The starting design was a nanobody resting against a largely helical surface of aryl-sulfate sulfotransferase from Micavibrio sp. All structures and binding effects described here were computed, not measured.

Target sequence: MIKRSVNIQGHATSITLEEEFWHILKAISKKTKRPIRQIVAELDEKKAPEDNLSSAIRVFVLKSVQDGSLD

Starting nanobody: QVQLVESGGGSVQPGGSLRLSCVVSGYNISNAINGWFRQVPGKGLEWVSGIVSSLGVTYYADSVKGRFTISQDNAKNTVYLQMNSLKPEDTAMYYCAAYTLDLRTDYIYDYWGKGTQVTVSS

This is the structural model for those sequences.
Amino acid sequence: MIKRSVNIQGHATSITLEEEFWHILKAISKKTKRPIRQIVAELDEKKAPEDNLSSAIRVFVLKSVQDGSLD
Amino acid sequence: QVQLVESGGGSVQPGGSLRLSCVVSGYNISNAINGWFRQVPGKGLEWVSGIVSSLGVTYYADSVKGRFTISQDNAKNTVYLQMNSLKPEDTAMYYCAAYTLDLRTDYIYDYWGKGTQVTVSS
């Protein structure tokens, strides 16, 4: 588990993810040319109010893995 | 029924090599985040390496970079860890593991093998 701060709308937001999820999120960021903060901000905006942001990120990463649309 | 079965562990002298295998049944490894973890008795679980073949990416902990290589064979539903230049610090129980997503529910499952022991000593 790795805790990192991500700047969203001018303030730091703390996210905790497993190492694999961080590495894959970085790979998606590089392949899509979207900064991690942009990806995270879009997920935060779209997530259900009761869901936490780290969970939304994990689901996004796994959907990208299963979809394969980034290659 | 999901099952992950590690093999290839054993004892080796420093500088030696071992190749671990993880044979998977119950899900398709091409749809998963696959990886290896290790645990020294009395220490926490340490992530070692991961592979996502659908995205063409592999990842390594700094402590094993350049010495270990993760790979997978989708036709055999098997994940491998080639371990070269082994050090006494690499002595641990090695587990293969995976994360999968149930697309109906967005529930994330983690699956774990029972482990295979690697011992590096002179």

Residues are numbered sequentially along each chain, without an antibody scheme. Binder Ile33, Tyr99, Leu101 and Ile108 covered a hydrophobic patch formed by target Phe21, Ile24, Val59 and Leu62. CDR2 lay against target His23, Ile24, Val65 and Leu70, while framework Phe37 and Trp47 met target Glu20. Each variant was built on the best design so far, the incumbent.

## Variant 1

N31G, I33T, Y59K and D106N altered all three CDRs. On the target, Asn31 had hydrogen-bonded to Gln66, Ile33 had covered Phe21 and Ile24, Tyr59 had met His23, and Asp106 had paired with Lys63. These mutations probably left the nanobody binding far less tightly. No reliable pose emerged, so the cause remained unclear.

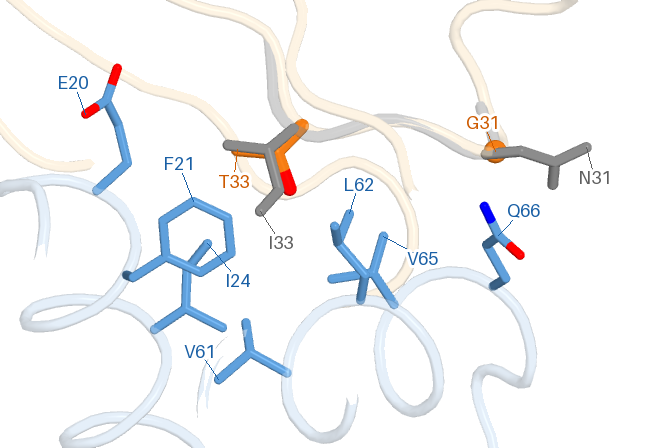
I33T and N31G overlaid on the incumbent's pose near target Phe21, Ile24 and Gln66, with old side chains gray, new ones orange and target residues blue. Here and below, any dashes link polar atoms that lie close in one sampled model; the description keeps to bonds found in a majority of the models.

## Variant 2

A32L, V52I, L101D and I108M replaced residues that had grazed or contacted target Val65 (Ala32, Val52) and covered target Val59 and Leu62 (Leu101, Ile108). Swapping them in was predicted to give a much weaker binder. Its placement was uncertain, but a carboxylate at 101 plausibly suited the hydrophobic patch poorly.

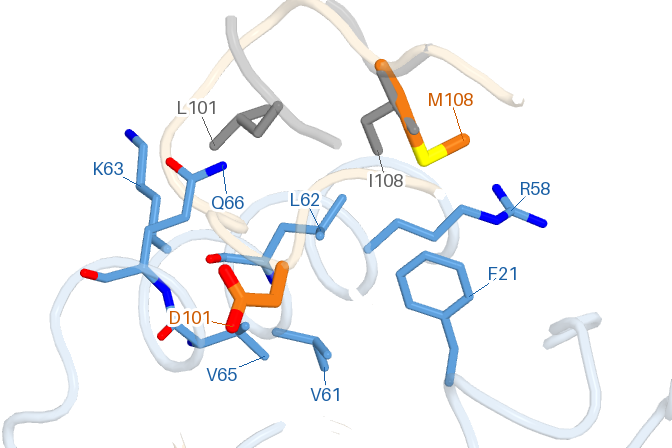
I108M and L101D on the incumbent's pose, beside target Arg58, Leu62 and Lys63.

## Variant 3

A32W, Y59F, Y99K and D106S included the replacement of Tyr99, which had lain against target Phe21 and Leu62, and Asp106, partner of target Lys63. Per the model, the set probably impaired recognition severely. The complex could not be modelled dependably; exchanging an aromatic ring for a charge at 99 may have contributed.

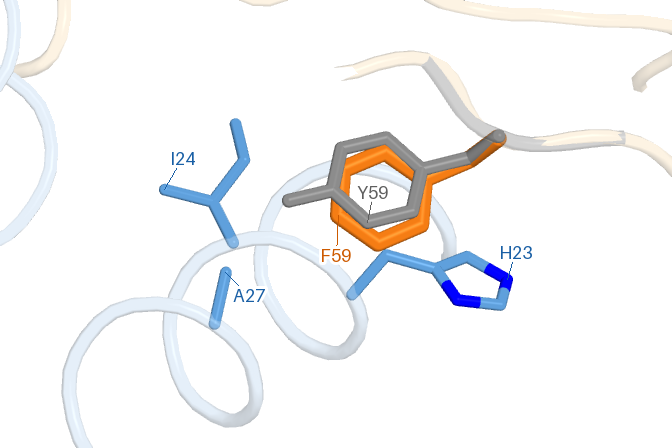
Y59F on the incumbent's pose, near target His23, Ile24 and Ala27.

## Variant 4

I33P, V57I, L101E and I108P changed three residues covering target Leu62, plus Val57, which had brushed target Ala27. The modelling suggested that binding loosened greatly. No trustworthy pose was found, though the prolines might have distorted the loops and glutamate again put charge at 101.

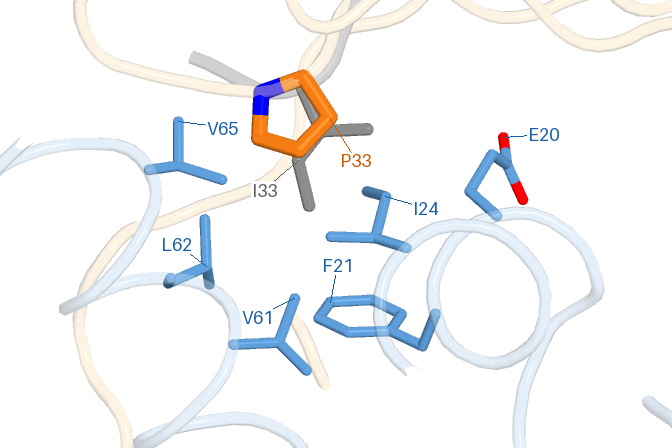
I33P on the incumbent's pose, facing target Phe21, Ile24 and Leu62.

## Variant 5

V52A shortened a CDR2 residue lying against target Ile24 and Val65, and L103R replaced a CDR3 leucine that had scarcely reached target Lys63 and Gln66. In the prediction, this variant seemed to bind more strongly, and it became the incumbent. Ala52 kept both contacts. Arg103 hydrogen-bonded to target Gln66 and formed a salt bridge with Asp67, which probably outweighed the nearby like charge of Lys63, although neither mutation was tested alone.

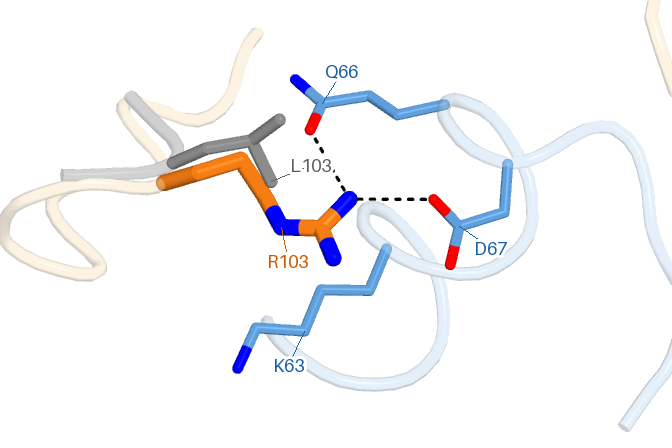
L103R beside target Lys63, Gln66 and Asp67.

## Variant 6

I33L, S54R, Y59S and D106G came next. Ile33 had covered the hydrophobic patch, Ser54 and Tyr59 had hydrogen-bonded to the backbone of target Val65 and His23 respectively, and Asp106 had paired with target Lys63. The mutations probably left binding tighter, and all were carried forward. On the target, Leu33 retained Phe21, Ile24 and Leu62, Arg54 reached Gln66, Ser59 still met His23, and Tyr99 gained a hydrogen bond to Glu20. Smaller residues at 59 and 106 perhaps allowed a closer fit, and the lost salt bridge appeared dispensable.

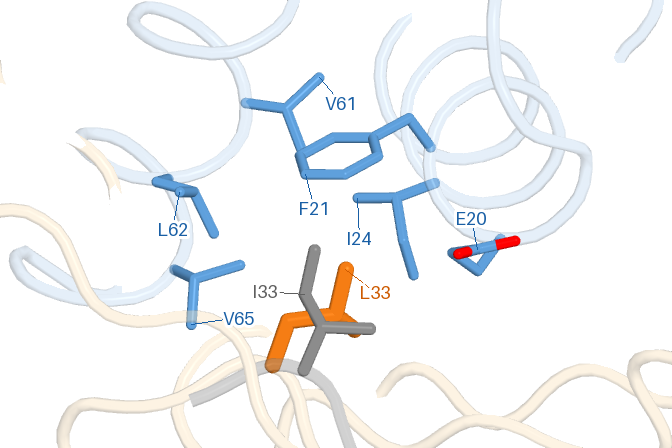
I33L among target Glu20, Phe21, Ile24 and Leu62.

## Variant 7

S53G and T100V altered peripheral residues: Ser53 had no persistent contact, and Thr100 only grazed target Leu62. Swapping them in was predicted to give a roughly equal binder, so the incumbent stayed. Gly53 remained out of contact and Val100 merely brushed target Leu62 and Gln66, which probably explained the indifference.

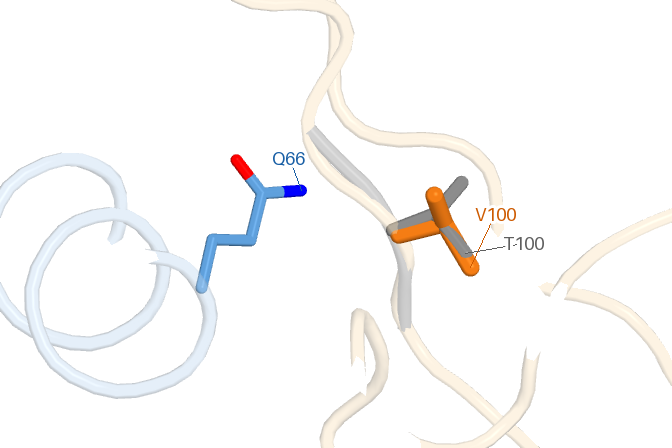
T100V near target Gln66.

## Variant 8

R54Y, G56N, Y99I and I108L were combined. On the target, Arg54 had met Gln66, Gly56 had skimmed Lys31, Tyr99 had bonded to Glu20, and Ile108 had covered Arg58, Val59 and Leu62. Per the model, recognition was probably badly impaired. No convincing pose resulted, but isoleucine could supply neither the ring nor the hydroxyl of Tyr99.

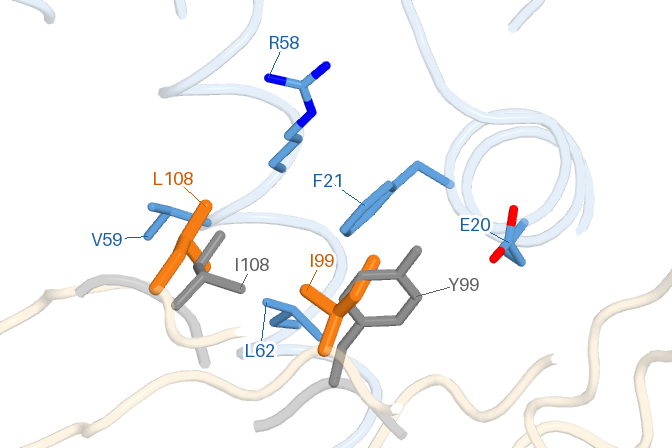
Y99I and I108L on the incumbent's pose, near target Glu20, Phe21, Arg58 and Leu62.

## Variant 9

L55I, Y99L, R103Q and I108D changed Leu55, which had rested on target Val65 and Leu70, together with the CDR3 residues engaging target Glu20, Asp67 and Leu62. The modelled complex suggested much looser binding. Ile55 stayed well packed, but Leu99 retained only target Phe21 and Gln103 lost the salt bridge. Asp108 paired with target Arg58, apparently too little compensation for the reduced hydrophobic cover.

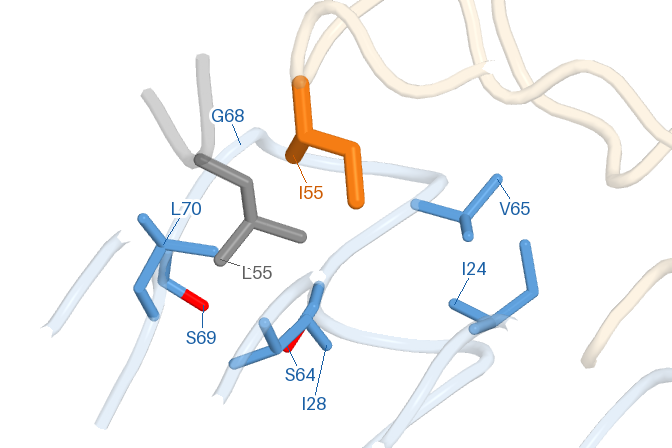
L55I among target Ile28, Val65, Gly68 and Leu70.

## Variant 10

L55F, S59A, T100W and R103Q replaced residues that had touched target Leu70, His23, Leu62 (lightly) and Asp67, respectively. This variant seemed, by prediction, to bind less strongly than the incumbent. Phe55 extended to target Ile28 and Lys31, and Trp100 reached Gln66. However, Ala59 nearly lost target His23 and Gln103 offered Asp67 only a hydrogen bond, losses that may have outweighed the added packing.

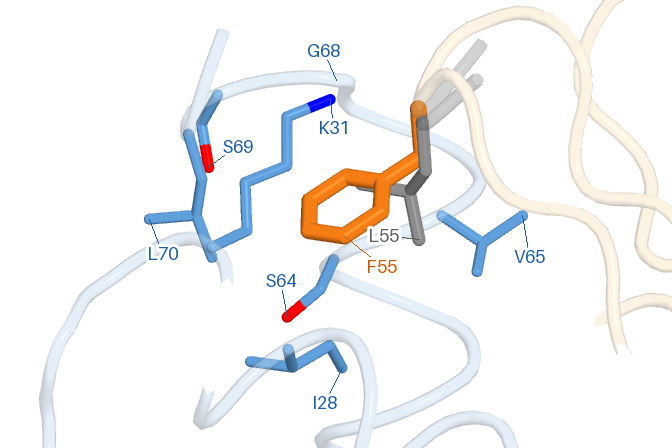
L55F beside target Ile28, Lys31, Val65 and Leu70.

## Variant 11

A52K, R54S, S59I and Y99F altered residues contacting target Val65, Gln66, His23 and Glu20, respectively. They probably left the nanobody binding far less tightly. With no credible pose, either a bulky charge at 52 or the missing hydroxyl at 99 could have contributed.

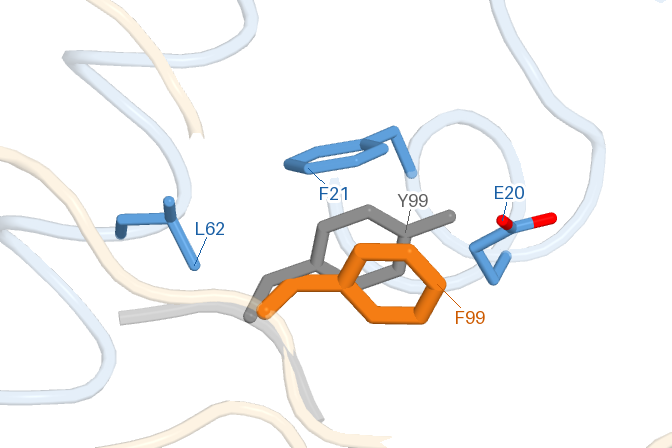
Y99F on the incumbent's pose, near target Glu20, Phe21 and Leu62.

## Variant 12

S30R, N31Y, G56E and T100R enlarged residues that had only skimmed target Val65, Gln66, Lys31 or Leu62. The predicted result was about as good a binder, and the incumbent was retained. Tyr31 settled against target Gln66, while Arg103 lost its hydrogen bond there. The new charges made little contact, suggesting that these edge positions were tolerant.

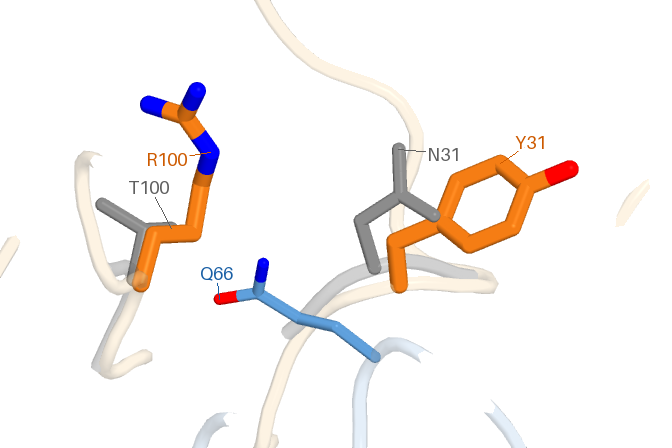
N31Y and T100R around target Gln66.

## Variant 13

A32R, S59Q, Y99H and R103W replaced two residues near target Val65 and His23, along with the polar partners of target Glu20 and Asp67. Per the model, they probably impaired recognition greatly. The pose was unreliable, although tryptophan could not have preserved the salt bridge.

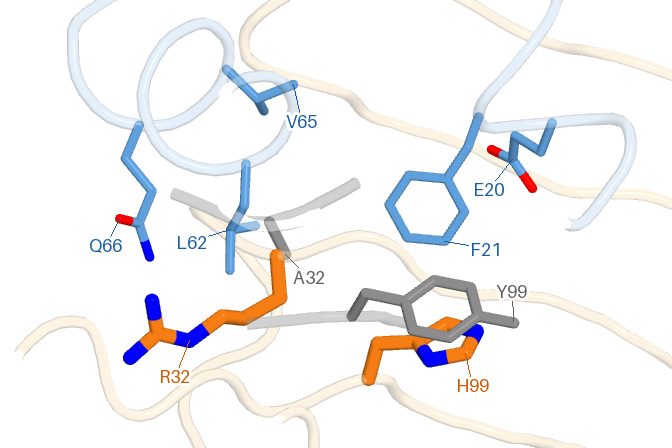
Y99H and A32R with target Glu20, Phe21, Leu62 and Val65.

## Variant 14

R54M, L55N, S59L and R103E changed the residues meeting target Gln66, Leu70, His23 and Asp67, respectively. The modelled complex suggested far looser binding. CDR2 shifted, with Ser53 and Asn55 hydrogen-bonding to target Asp71 and Val57 leaving Ile24, Ala27 and Lys31. Glu103 lost the salt bridge and was probably repelled by target Asp67.

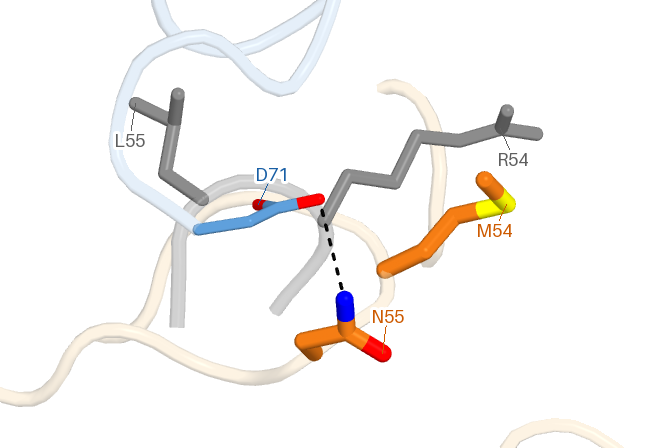
L55N and R54M near target Asp71, with the incumbent overlaid on the new pose.

## Variant 15

N31K, S53G, L55H and T100V altered three residues with little or no contact, plus Leu55, which had lain along target Ser64, Val65, Gly68 and Leu70. The variant appeared in the model to bind more strongly and became the incumbent. Lys31 of the binder hydrogen-bonded to target Gln66, including its backbone, while His55 and the backbone of Arg54 engaged target Asp71. Because S53G and T100V together had been neutral in variant 7, the gain probably involved N31K, L55H or both.

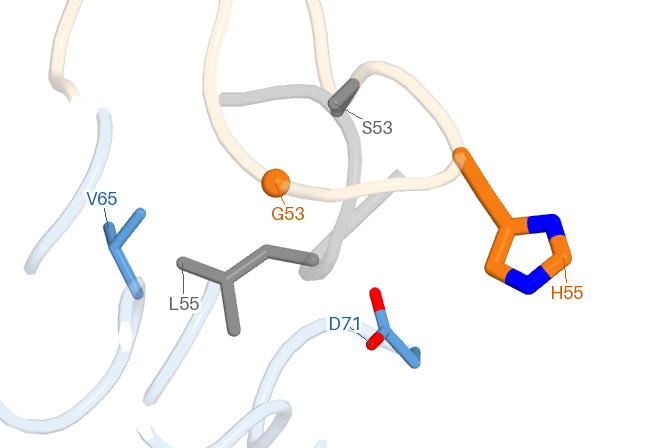
L55H and S53G near target Val65 and Asp71, with the previous incumbent overlaid on the new pose.

## Variant 16

H55R and Y99R replaced the histidine against target Asp71 and the tyrosine spanning target Glu20, Phe21 and Leu62. The pair probably left binding much less tight. Arg55 still met target Asp71. Arg99 formed a salt bridge with target Glu18, but gave up Glu20 and Leu62 and approached the positive Arg58, a likely penalty. Binder Lys31 also lost its hydrogen bonds.

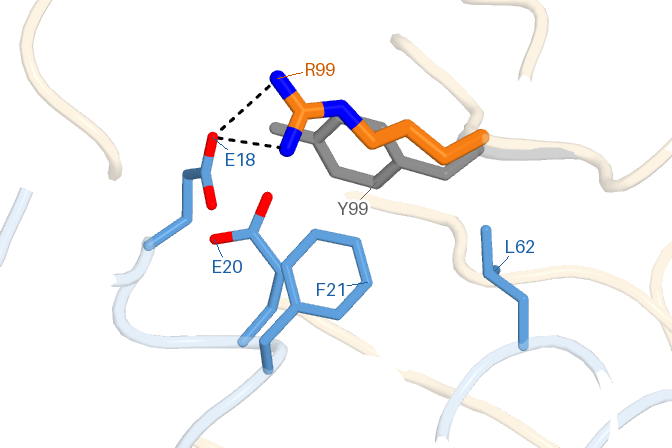
Y99R among target Glu18, Glu20, Phe21 and Leu62.

## Variant 17

K31R and L33F enlarged two CDR1 residues, one bonded to target Gln66 and the other covering target Glu20, Phe21 and Ile24. Swapping them in was predicted to give a weaker binder. Phe33 additionally reached target Leu62, but Arg31 lacked the lysine's hydrogen bonds and Arg54 lost its bond to target Asp71, which may have cost more than the ring gained.

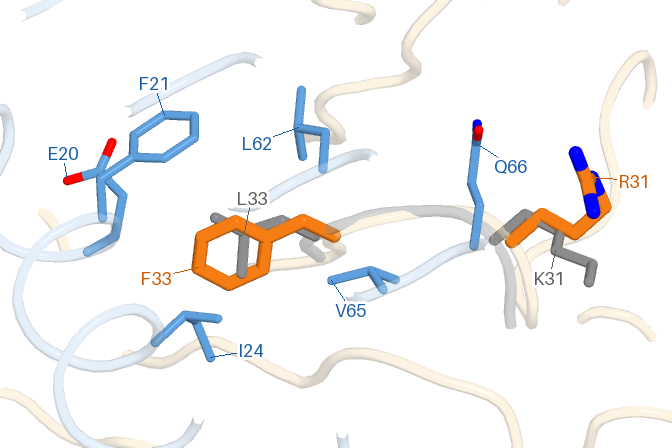
L33F and K31R beside target Phe21, Ile24, Leu62 and Gln66.

## The final design

Variant 15 was the best overall, combining N31K, I33L, V52A, S53G, S54R, L55H, Y59S, T100V, L103R and D106G. Its interface was modelled with confidence, and it was predicted to bind far better than the start.

Final nanobody: QVQLVESGGGSVQPGGSLRLSCVVSGYNISKALNGWFRQVPGKGLEWVSGIAGRHGVTSYADSVKGRFTISQDNAKNTVYLQMNSLKPEDTAMYYCAAYVLDRRTGYIYDYWGKGTQVTVSS

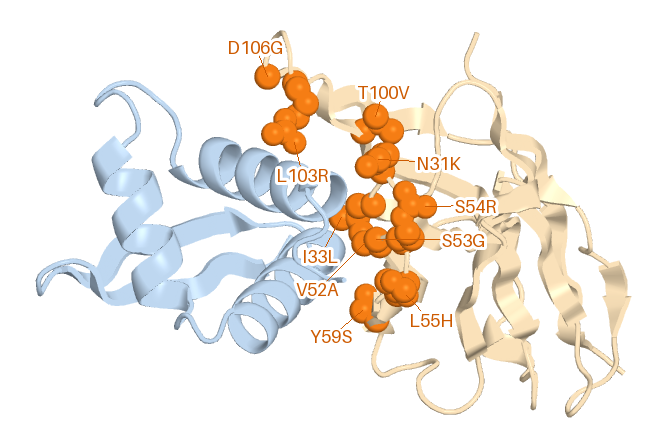
The final complex, with the target pale blue, the binder pale orange and side chains differing from the start as orange spheres.

The predictions favored hydrophobic cover over target Phe21, Ile24, Val59 and Leu62, supplied by binder Leu33, Tyr99, Leu101 and Ile108, with framework Phe37 and Trp47 against target Glu20. Tyrosine at 99 offered both a ring and a hydrogen bond to that glutamate. At the rim, they favored binder Lys31 and Arg103 for target Gln66 and Asp67, Arg54 and His55 toward target Asp71, and small residues at binder 52, 59 and 106. Binder positions 30, 53, 56 and 100 appeared permissive.

The changes to avoid, by the same predictions, were replacing Tyr99, removing the positive charge at 103, and introducing acids or proline over the hydrophobic patch. Each occurred only alongside other mutations, so these cautions rested on recurring patterns rather than isolated effects.